Shaping a nanobody against a winged helix-turn-helix transcriptional regulator

This site poses a mixed chemical problem. Its helices set greasy side chains beside acidic and basic ones, so a binder must cover nonpolar surface without burying a charge that has no partner.

The target is a winged helix-turn-helix transcriptional regulator: MKKIKYGAFCELYGKSLRNRALEYVLELNRLDFAVGDLAREIGISRPKAYQIIGELEKEELVRKSRIVGGTQLYVLNETDGRVKILRKAFRECLKSVMEYHEAGKIALSA

The starting binder is a nanobody: EVQLQASGGGLVQAGGSLRLSCAASRSLFRRTGYGWYRQAPGKQRELVASIIDDEDTNYPDSVKGRFAISRDNAENTVYLQMNSLKPEDTAVYYCNTVRVLGRFFWGQGTQVTVSS

Predicted starting complex, target first:
């Protein structure tokens, strides 16, 4: 099992697989996604990814969007008031990353 | 891994304008935030424009009102419109995506030279 990499949102609000999945979805903003792609990108099993997205959908934080090639896609439920707050918090996390980068403290990788 | 290529630089007279372009090298991957940075000889690289979620733009006072960042999501391209250019704006300009994971790869920049 690969080590999960947590971003600035998770560093602030908690390092959990749920929060990492939410961080991934928030970074996509208005783009829909396949649960399999989320699983691959954040480094978790497909069953775990479906469990998390199912929970988020039950809570109405994400919703079904469209079906492409037999695959159900999901998207952030942007009209939900709690989602609007999460998006604002996420934008502040991105600003903090920009401020760190602006100060010339850059993590370089090859 | 995402690498962005800045283009559109050149030599321009003070008071002139230039528009820089930045196209993502991985078209299948969209980002929520982008930034334009510049580095003049002997100075540290600095942020000169950022855009988050297509609407949340930010600029330092040194360029506010003169520079404008925008993005075209269909083309995965970010622009920097630079107006009322001053010799002090002379620098190599870079673009980059702002990722929540905080990893950056610097591509080649584009030289902007403003003559008096």
């Amino acid at each position: 099992m690969k080590k999960i990499k947590y971003g600035a949102f998770c560093e602030l609000y908690g390092k959990s697989l749920r929060n990492r999945a939410l961080e991934y979805v928030l970074e996509l903003n208005r783009l829909d996604f396949a649960v399999g792609d989320l699983a691959r990108e954040i480094g978790i099993s497909r069953p775990k990814a479906y469990q998390i997205i199912g929970e988020l959908e039950k809570e109405e934080l994400v919703r079904k969007s469209r079906i492409v090639g037999g695959t159900q896609l999901y998207v952030l439920n942007e009209t939900d008031g709690r989602v609007k707050i999460l998006r604002k918090a996420f934008r502040e996390c991105l600003k903090s990353v920009m401020e760190y980068h602006e100060a010339g403290k850059i993590a370089l990788s090859a | 891994e995402v690498q962005l290529q800045a283009s559109g630089g050149g030599l321009v007279q003070a008071g002139g304008s230039l528009r820089l372009s930045c196209a993502a090298s991985r078209s299948l991957f969209r980002r929520t935030g982008y930034g334009w940075y510049r580095q003049a000889p002997g100075k540290q690289r600095e942020l000169v424009a950022s855009i988050i979620d297509d609407e949340d733009t930010n600029y330092p006072d040194s360029v506010k009102g003169r520079f404008a960042i925008s993005r075209d999501n269909a083309e995965n391209t970010v622009y920097l419109q630079m107006n009322s250019l001053k010799p002090e704006d002379t620098a190599v300009y870079y673009c980059n995506t702002v990722r929540v994971l905080g990893r950056f790869f610097w591509g080649q920049g584009t030289q902007v030279t403003v003559s008096s």

Residues are numbered sequentially along each chain, not by an antibody scheme. Every structure and every change in binding described here is a prediction, not a measurement.

At the start, the binder's CDR3 loop reaches target A8, E23, E27 and F90, while CDR2 lies along the helix bearing R91, K95 and M98.

1. Q: If V to G at position 100 and F to I at 105 were adopted, would they be worth keeping? A: No, predicted binding declines. In CDR3, glycine keeps the backbone hydrogen bond to target A8 but gives up valine's packing against A8, E23, E27 and F90. Neither residue at 105 makes steady contact, so the missing valine side chain is the likelier cause.

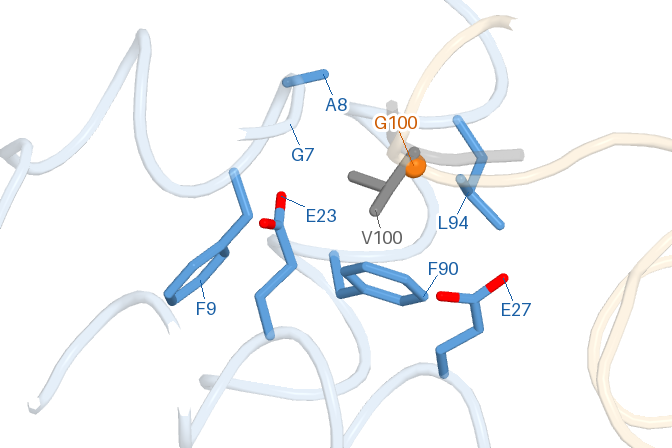
V to G at position 100 near target A8, E23, E27 and F90, with the old side chain gray, the new one orange and target residues blue. Dashes in these pictures mark polar contacts in a single prediction; the text counts only contacts that most of the models share.

2. Q: Assuming a variant with S to D at position 50, G to P at 102 and F to L at 105 were built, would it beat the best design so far? A: Probably not; it is predicted to fall short. Proline settles against target V97 and leucine grazes L108, while the salt bridge to R91 passes from binder D53 to D56. The new CDR2 aspartate puts a charge against nonpolar target M98, which may be costly.

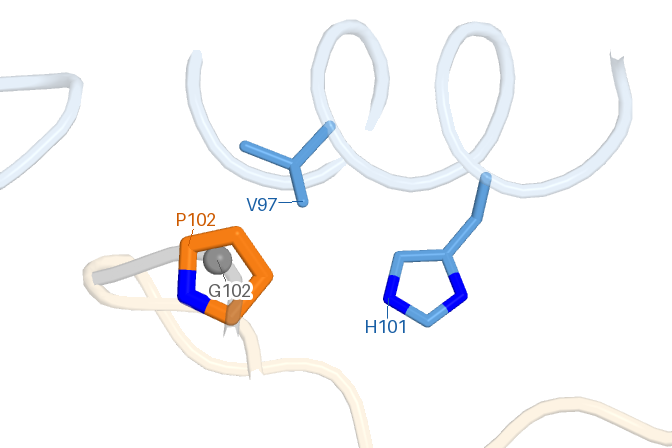
G to P at position 102, with target V97 and H101.

3. Q: If the binder carried V to H at position 100 and F to Q at both 104 and 105, would binding get stronger? A: No, it is predicted to weaken sharply. The variant has no reliable placement on the target, so its contacts cannot be read. Making CDR3 more polar plausibly sacrifices the packing of binder V100 on target F90 and binder F104 on target V97 and H101.

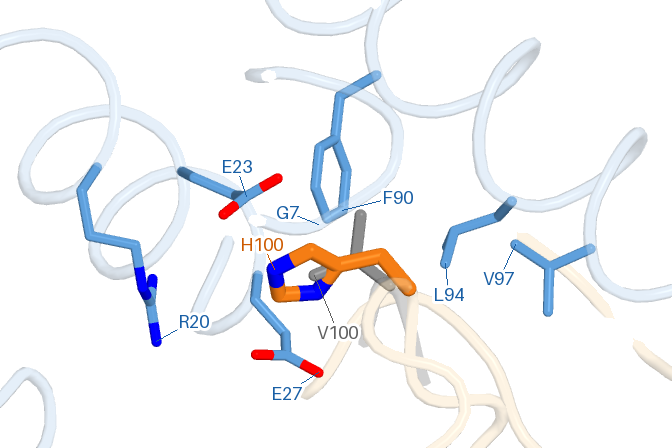
V to H at position 100, with target E23, E27, F90 and L94.

4. Q: Would S to N at position 50 and F to V at 104 hurt the binder's grip? A: No, predicted binding holds about steady. Asparagine stays against target M98 and adds a hydrogen bond to E102, while valine keeps H101 but no longer reaches V97. Gains and losses may cancel, and the starting design stays.

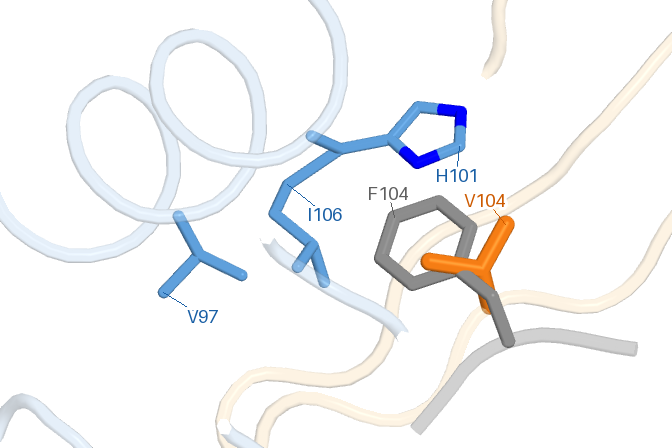
F to V at position 104, with target V97 and H101.

5. Q: Would D to Y at position 53, L to T at 101 and F to S at 104 be worth adopting? A: Yes, predicted binding improves, and all three carry forward. In CDR2, tyrosine trades salt bridges with target R87 and R91 for packing on N29, R87, F90 and R91 and a hydrogen bond to the L26 backbone. Threonine lies against target K5 and G7 instead of K5 and Y6, and serine only brushes H101. This variant cannot show which mutation helps.

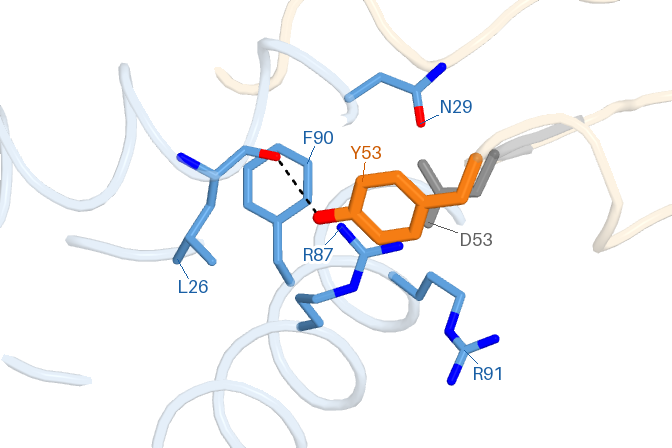
D to Y at position 53, with target L26, N29, R87, F90 and R91.

6. Q: Assuming Y to R at position 53 and V to I at 98 were built in, would the variant beat the best design so far? A: Probably not; its computed binding falls short. Arginine loses tyrosine's hydrogen bond and most of its packing, and sits near target R87, where like charges probably repel. Isoleucine in CDR3 keeps target M98 and H101 but loses V97.

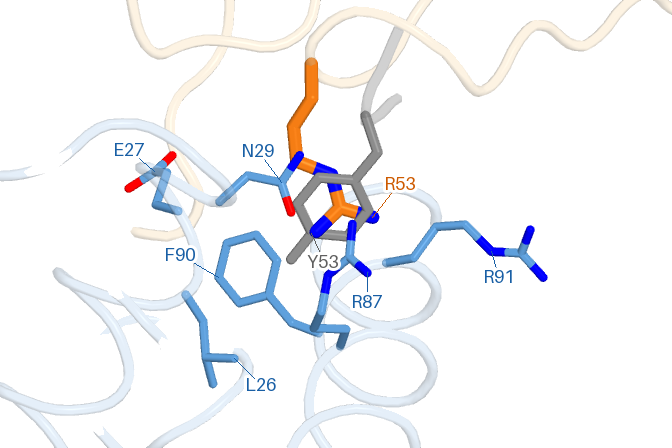
Y to R at position 53, with target N29, R87, F90 and R91.

7. Q: If the binder carried V to H at position 98, R to I at 99 and S to D at 104, would it bind more strongly? A: No, modelled binding is much weaker. Histidine and aspartate both hydrogen-bond to target H101, and isoleucine, like arginine before it, makes only glancing contact. However, position 98 loses target V97, binder V100 loses E27 and binder T101 loses K5. The new polar bonds apparently do not repay the disturbed packing.

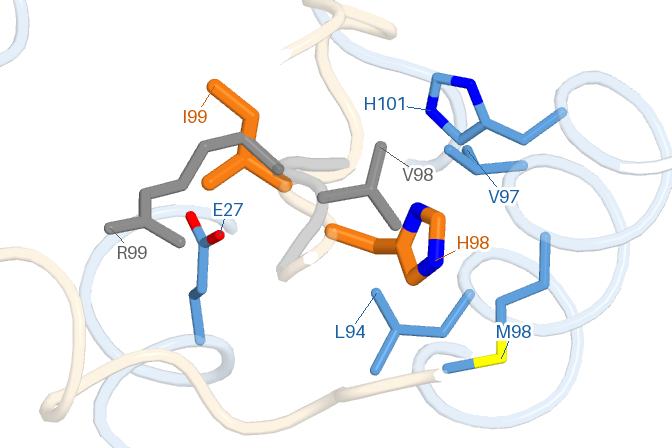
V to H at position 98 and R to I at 99, with target E27, V97, M98 and H101.

8. Q: Would F to E at position 29 and Y to D at 34 hurt the grip? A: No, they are predicted to improve it, and both are kept. In CDR1, glutamate grazes target L31 where phenylalanine had no steady contact, and position 34 still only skims M98. Binder T32 gains target L94, and binder S104 and W106 settle on H101, though binder R30 loses L31 and D32. The mutated residues' own contacts explain little, so the benefit may be indirect.

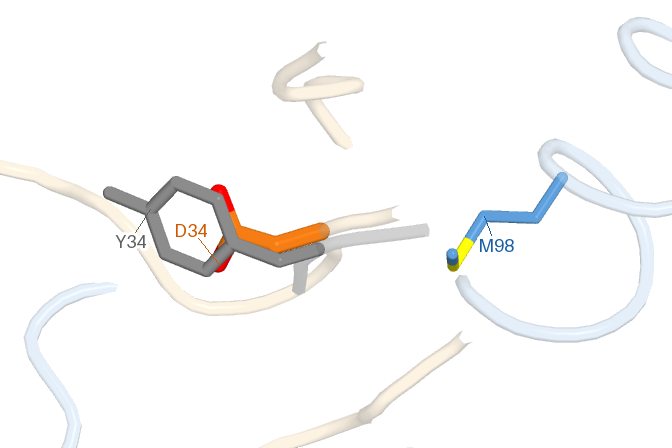
Y to D at position 34, with target M98.

9. Q: If V to G at position 100, T to V at 101 and G to Y at 102 were adopted, would they be worth keeping? A: No, predicted binding declines steeply. The binder shifts, and the new valine takes over packing on target A8, E23 and F90, with tyrosine against G7. Position 100 loses its backbone bond to A8, which suggests that covering this patch is not enough without the original loop alignment.

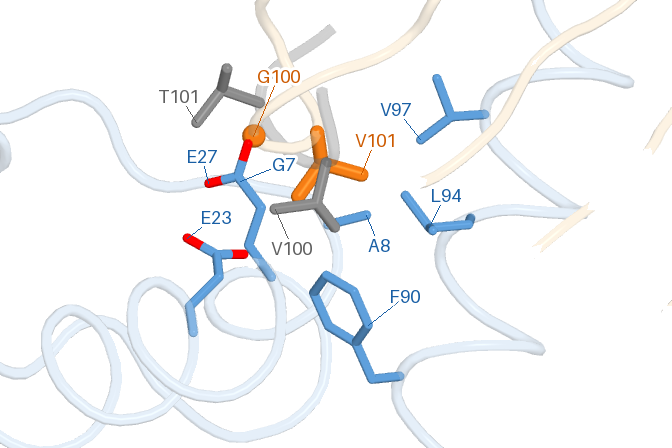
T to V at position 101 and V to G at 100, with target G7, A8, E23 and F90.

10. Q: Would a variant with D to W at position 34, D to I at 56 and V to H at 100 beat the best design so far? A: Probably not; it is expected to fall far short. Histidine keeps the backbone bond to target A8 and hydrogen-bonds to E23 and E27, but no longer packs on A8. Tryptophan still only skims M98. Isoleucine in CDR2 forfeits the salt bridges to target R91 and K95, a likely part of the cost.

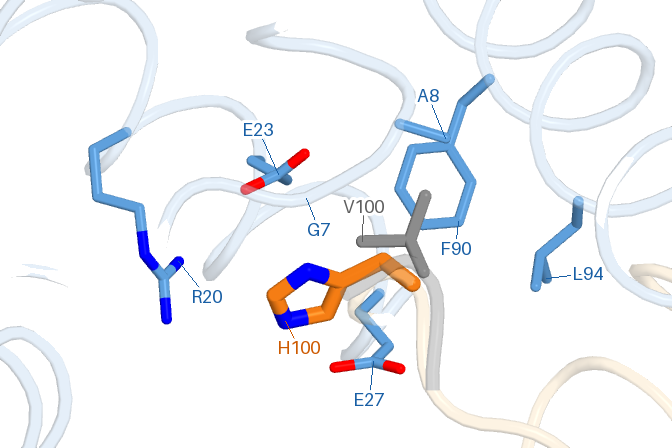
V to H at position 100, with target A8, E23, E27 and F90.

11. Q: If the binder carried T to L at position 101 and S to F at 104, would binding strengthen? A: No, the prediction is that it weakens. These starting residues regain target Y6 and V97, but position 101 leaves G7, binder L47 loses E102 and binder V98 loses H101. The bulkier pair may seat the binder less well, which supports keeping threonine and serine together.

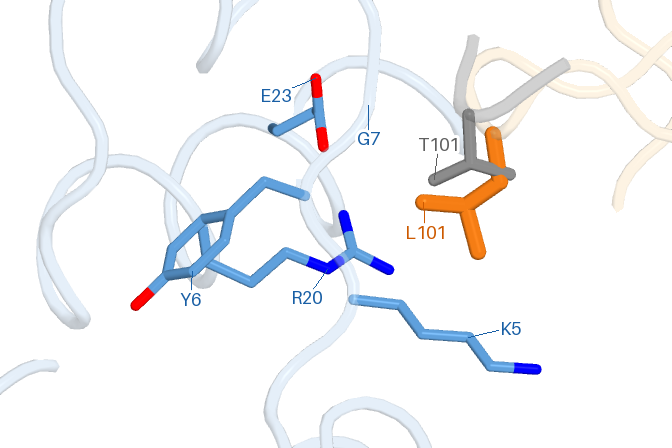
T to L at position 101, with target K5, Y6 and G7.

12. Q: Would R to F at position 99 hurt the grip? A: Yes, it weakens predicted binding. Both side chains lie against target E27, while binder S104 loses H101 and binder D54 loses its salt bridge to target R30. This lone mutation suggests that a flexible, positive side chain suits the acidic neighbor better than a ring, even without a steady salt bridge.

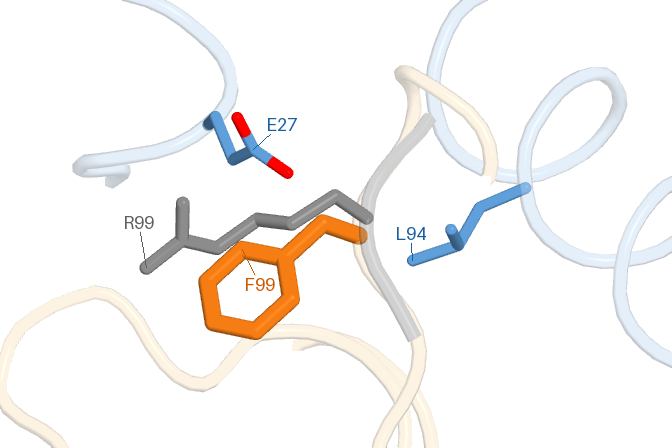
R to F at position 99, with target E27 and L94.

13. Q: Would D to W at position 34 and G to S at 102 be worth adopting? A: No, computed binding declines. Tryptophan gains nothing at target M98, serine merely brushes V97 and H101, and binder V98 loses H101. The contacts explain little, though the CDR3 turn may need glycine's flexibility.

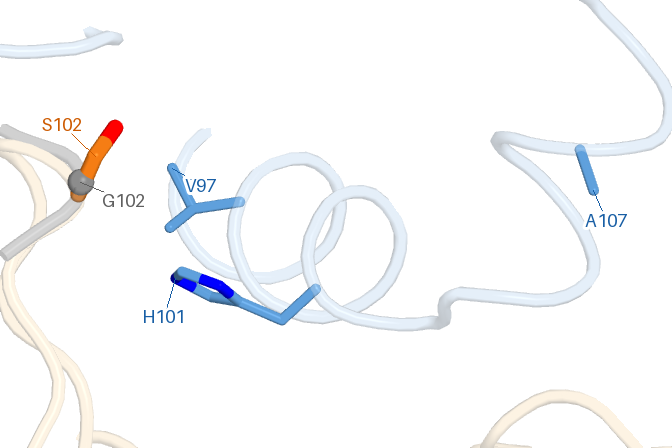
G to S at position 102, with target V97 and H101.

14. Q: Assuming Y to H at position 53 and V to K at 100 were built in, would the variant beat the best design so far? A: Probably not; it trails badly in the prediction. Histidine gains a hydrogen bond to target R91 but loses the one to L26. Lysine forms a salt bridge with target E27, yet approaches positive R20 and abandons A8 and F90, probably a poor exchange.

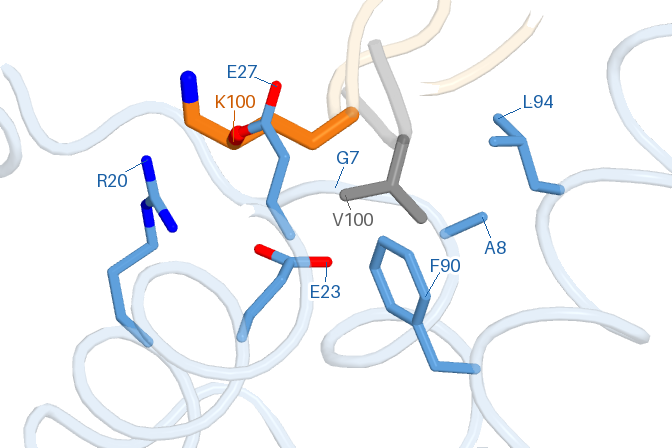
V to K at position 100, with target A8, R20, E27 and F90.

15. Q: If the binder carried S to T at position 50, N to Q at 96 and R to E at 99, would binding get stronger? A: No, it is expected to weaken greatly. Threonine keeps target M98, and glutamine, at the base of CDR3, touches M98 and H101 only lightly. Glutamate loosens the contact with target E27, plausibly because acid now faces acid.

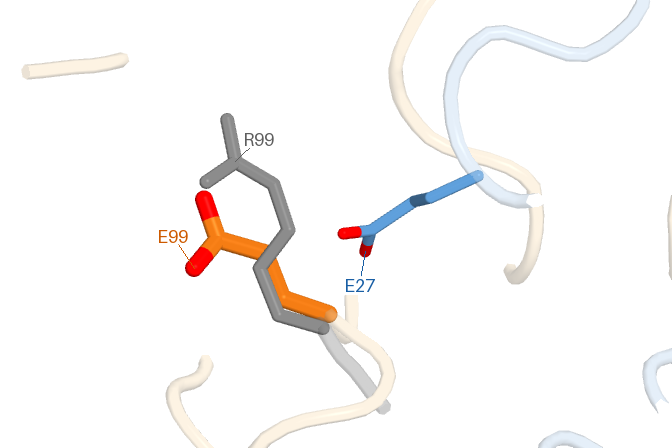
R to E at position 99, with target E27.

16. Q: Would D to N at position 54, D to E at 56 and S to T at 104 hurt the grip? A: Yes, predicted binding drops heavily, and no dependable bound arrangement emerges. Binder D54 had paired with target R30, D56 with R91 and K95, and S104 had rested on H101. Removing one charge and moving another may upset those pairings, but the cause is unresolved.

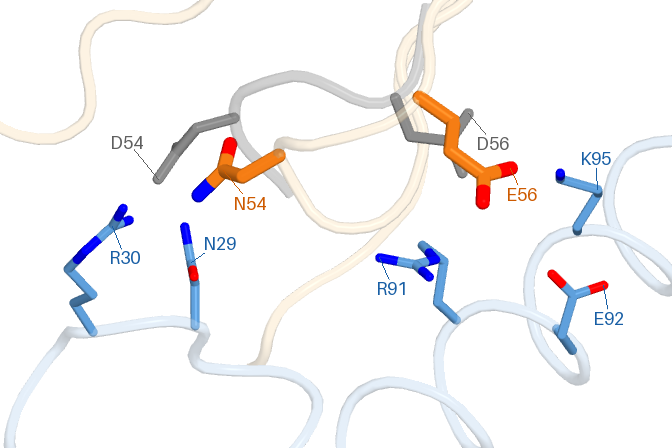
D to E at position 56 and D to N at 54, laid onto the earlier design's pose, with target R30, R91 and K95.

17. Q: If Y to D at position 53 were adopted, would it be worth keeping? A: Yes, predicted binding improves, and it is kept. The restored aspartate gives up tyrosine's broad contacts but forms a salt bridge with target R91 and packs on L94. Binder T32 loses target E27 and L94, while binder R30 gains E27 and a salt bridge to E41. Charge pairing apparently suits this spot better than a ring, so variant 5 may owe its gain to its other mutations.

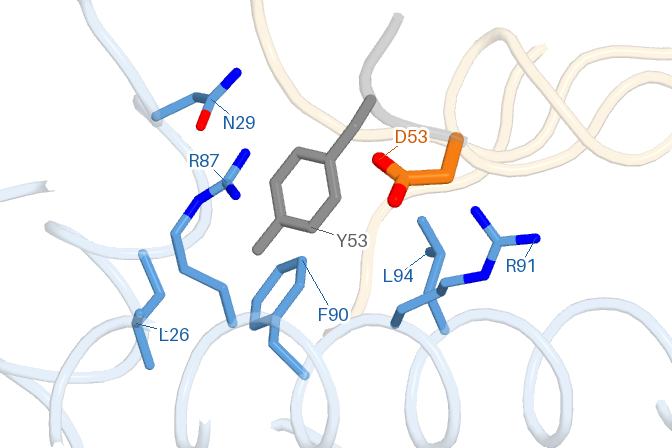
Y to D at position 53, with target R87, F90, R91 and L94.

Variant 17 is the best overall, and is predicted to bind far better than the start, with a confidently modelled interface. It carries F to E at position 29, Y to D at 34, L to T at 101 and F to S at 104.

Its sequence is: EVQLQASGGGLVQAGGSLRLSCAASRSLERRTGDGWYRQAPGKQRELVASIIDDEDTNYPDSVKGRFAISRDNAENTVYLQMNSLKPEDTAVYYCNTVRVTGRSFWGQGTQVTVSS

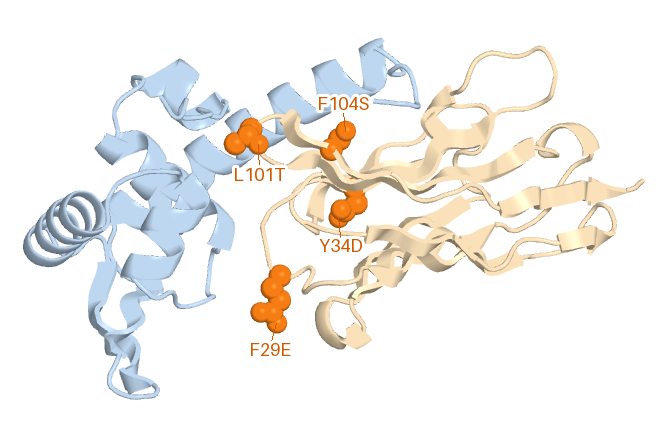
The final complex, with the target pale blue, the binder pale orange and side chains that differ from the start as orange spheres.

The predictions favor a binder with valine at 100, packed against target A8, E23 and F90 and bonded backbone to backbone with A8. They favor acidic CDR2 residues, especially D53 and D56, facing target R91 and K95, and arginines at binder 30 and 99 facing target E27. Nonpolar binder I52 and V98 cover the helix around target M98. Binder T101 with S104, and E29 with D34, are supported as pairs.

The predictions disfavor a ring at binder position 99. Less certainly, because these mutations come with others, they also argue against a positive charge at 53, an acid at 99, a nonpolar residue at 56, tryptophan at 34, and replacing V100 or G102. Extra hydrogen bonds or bulk do not reliably make up for disturbed packing and charge pairing.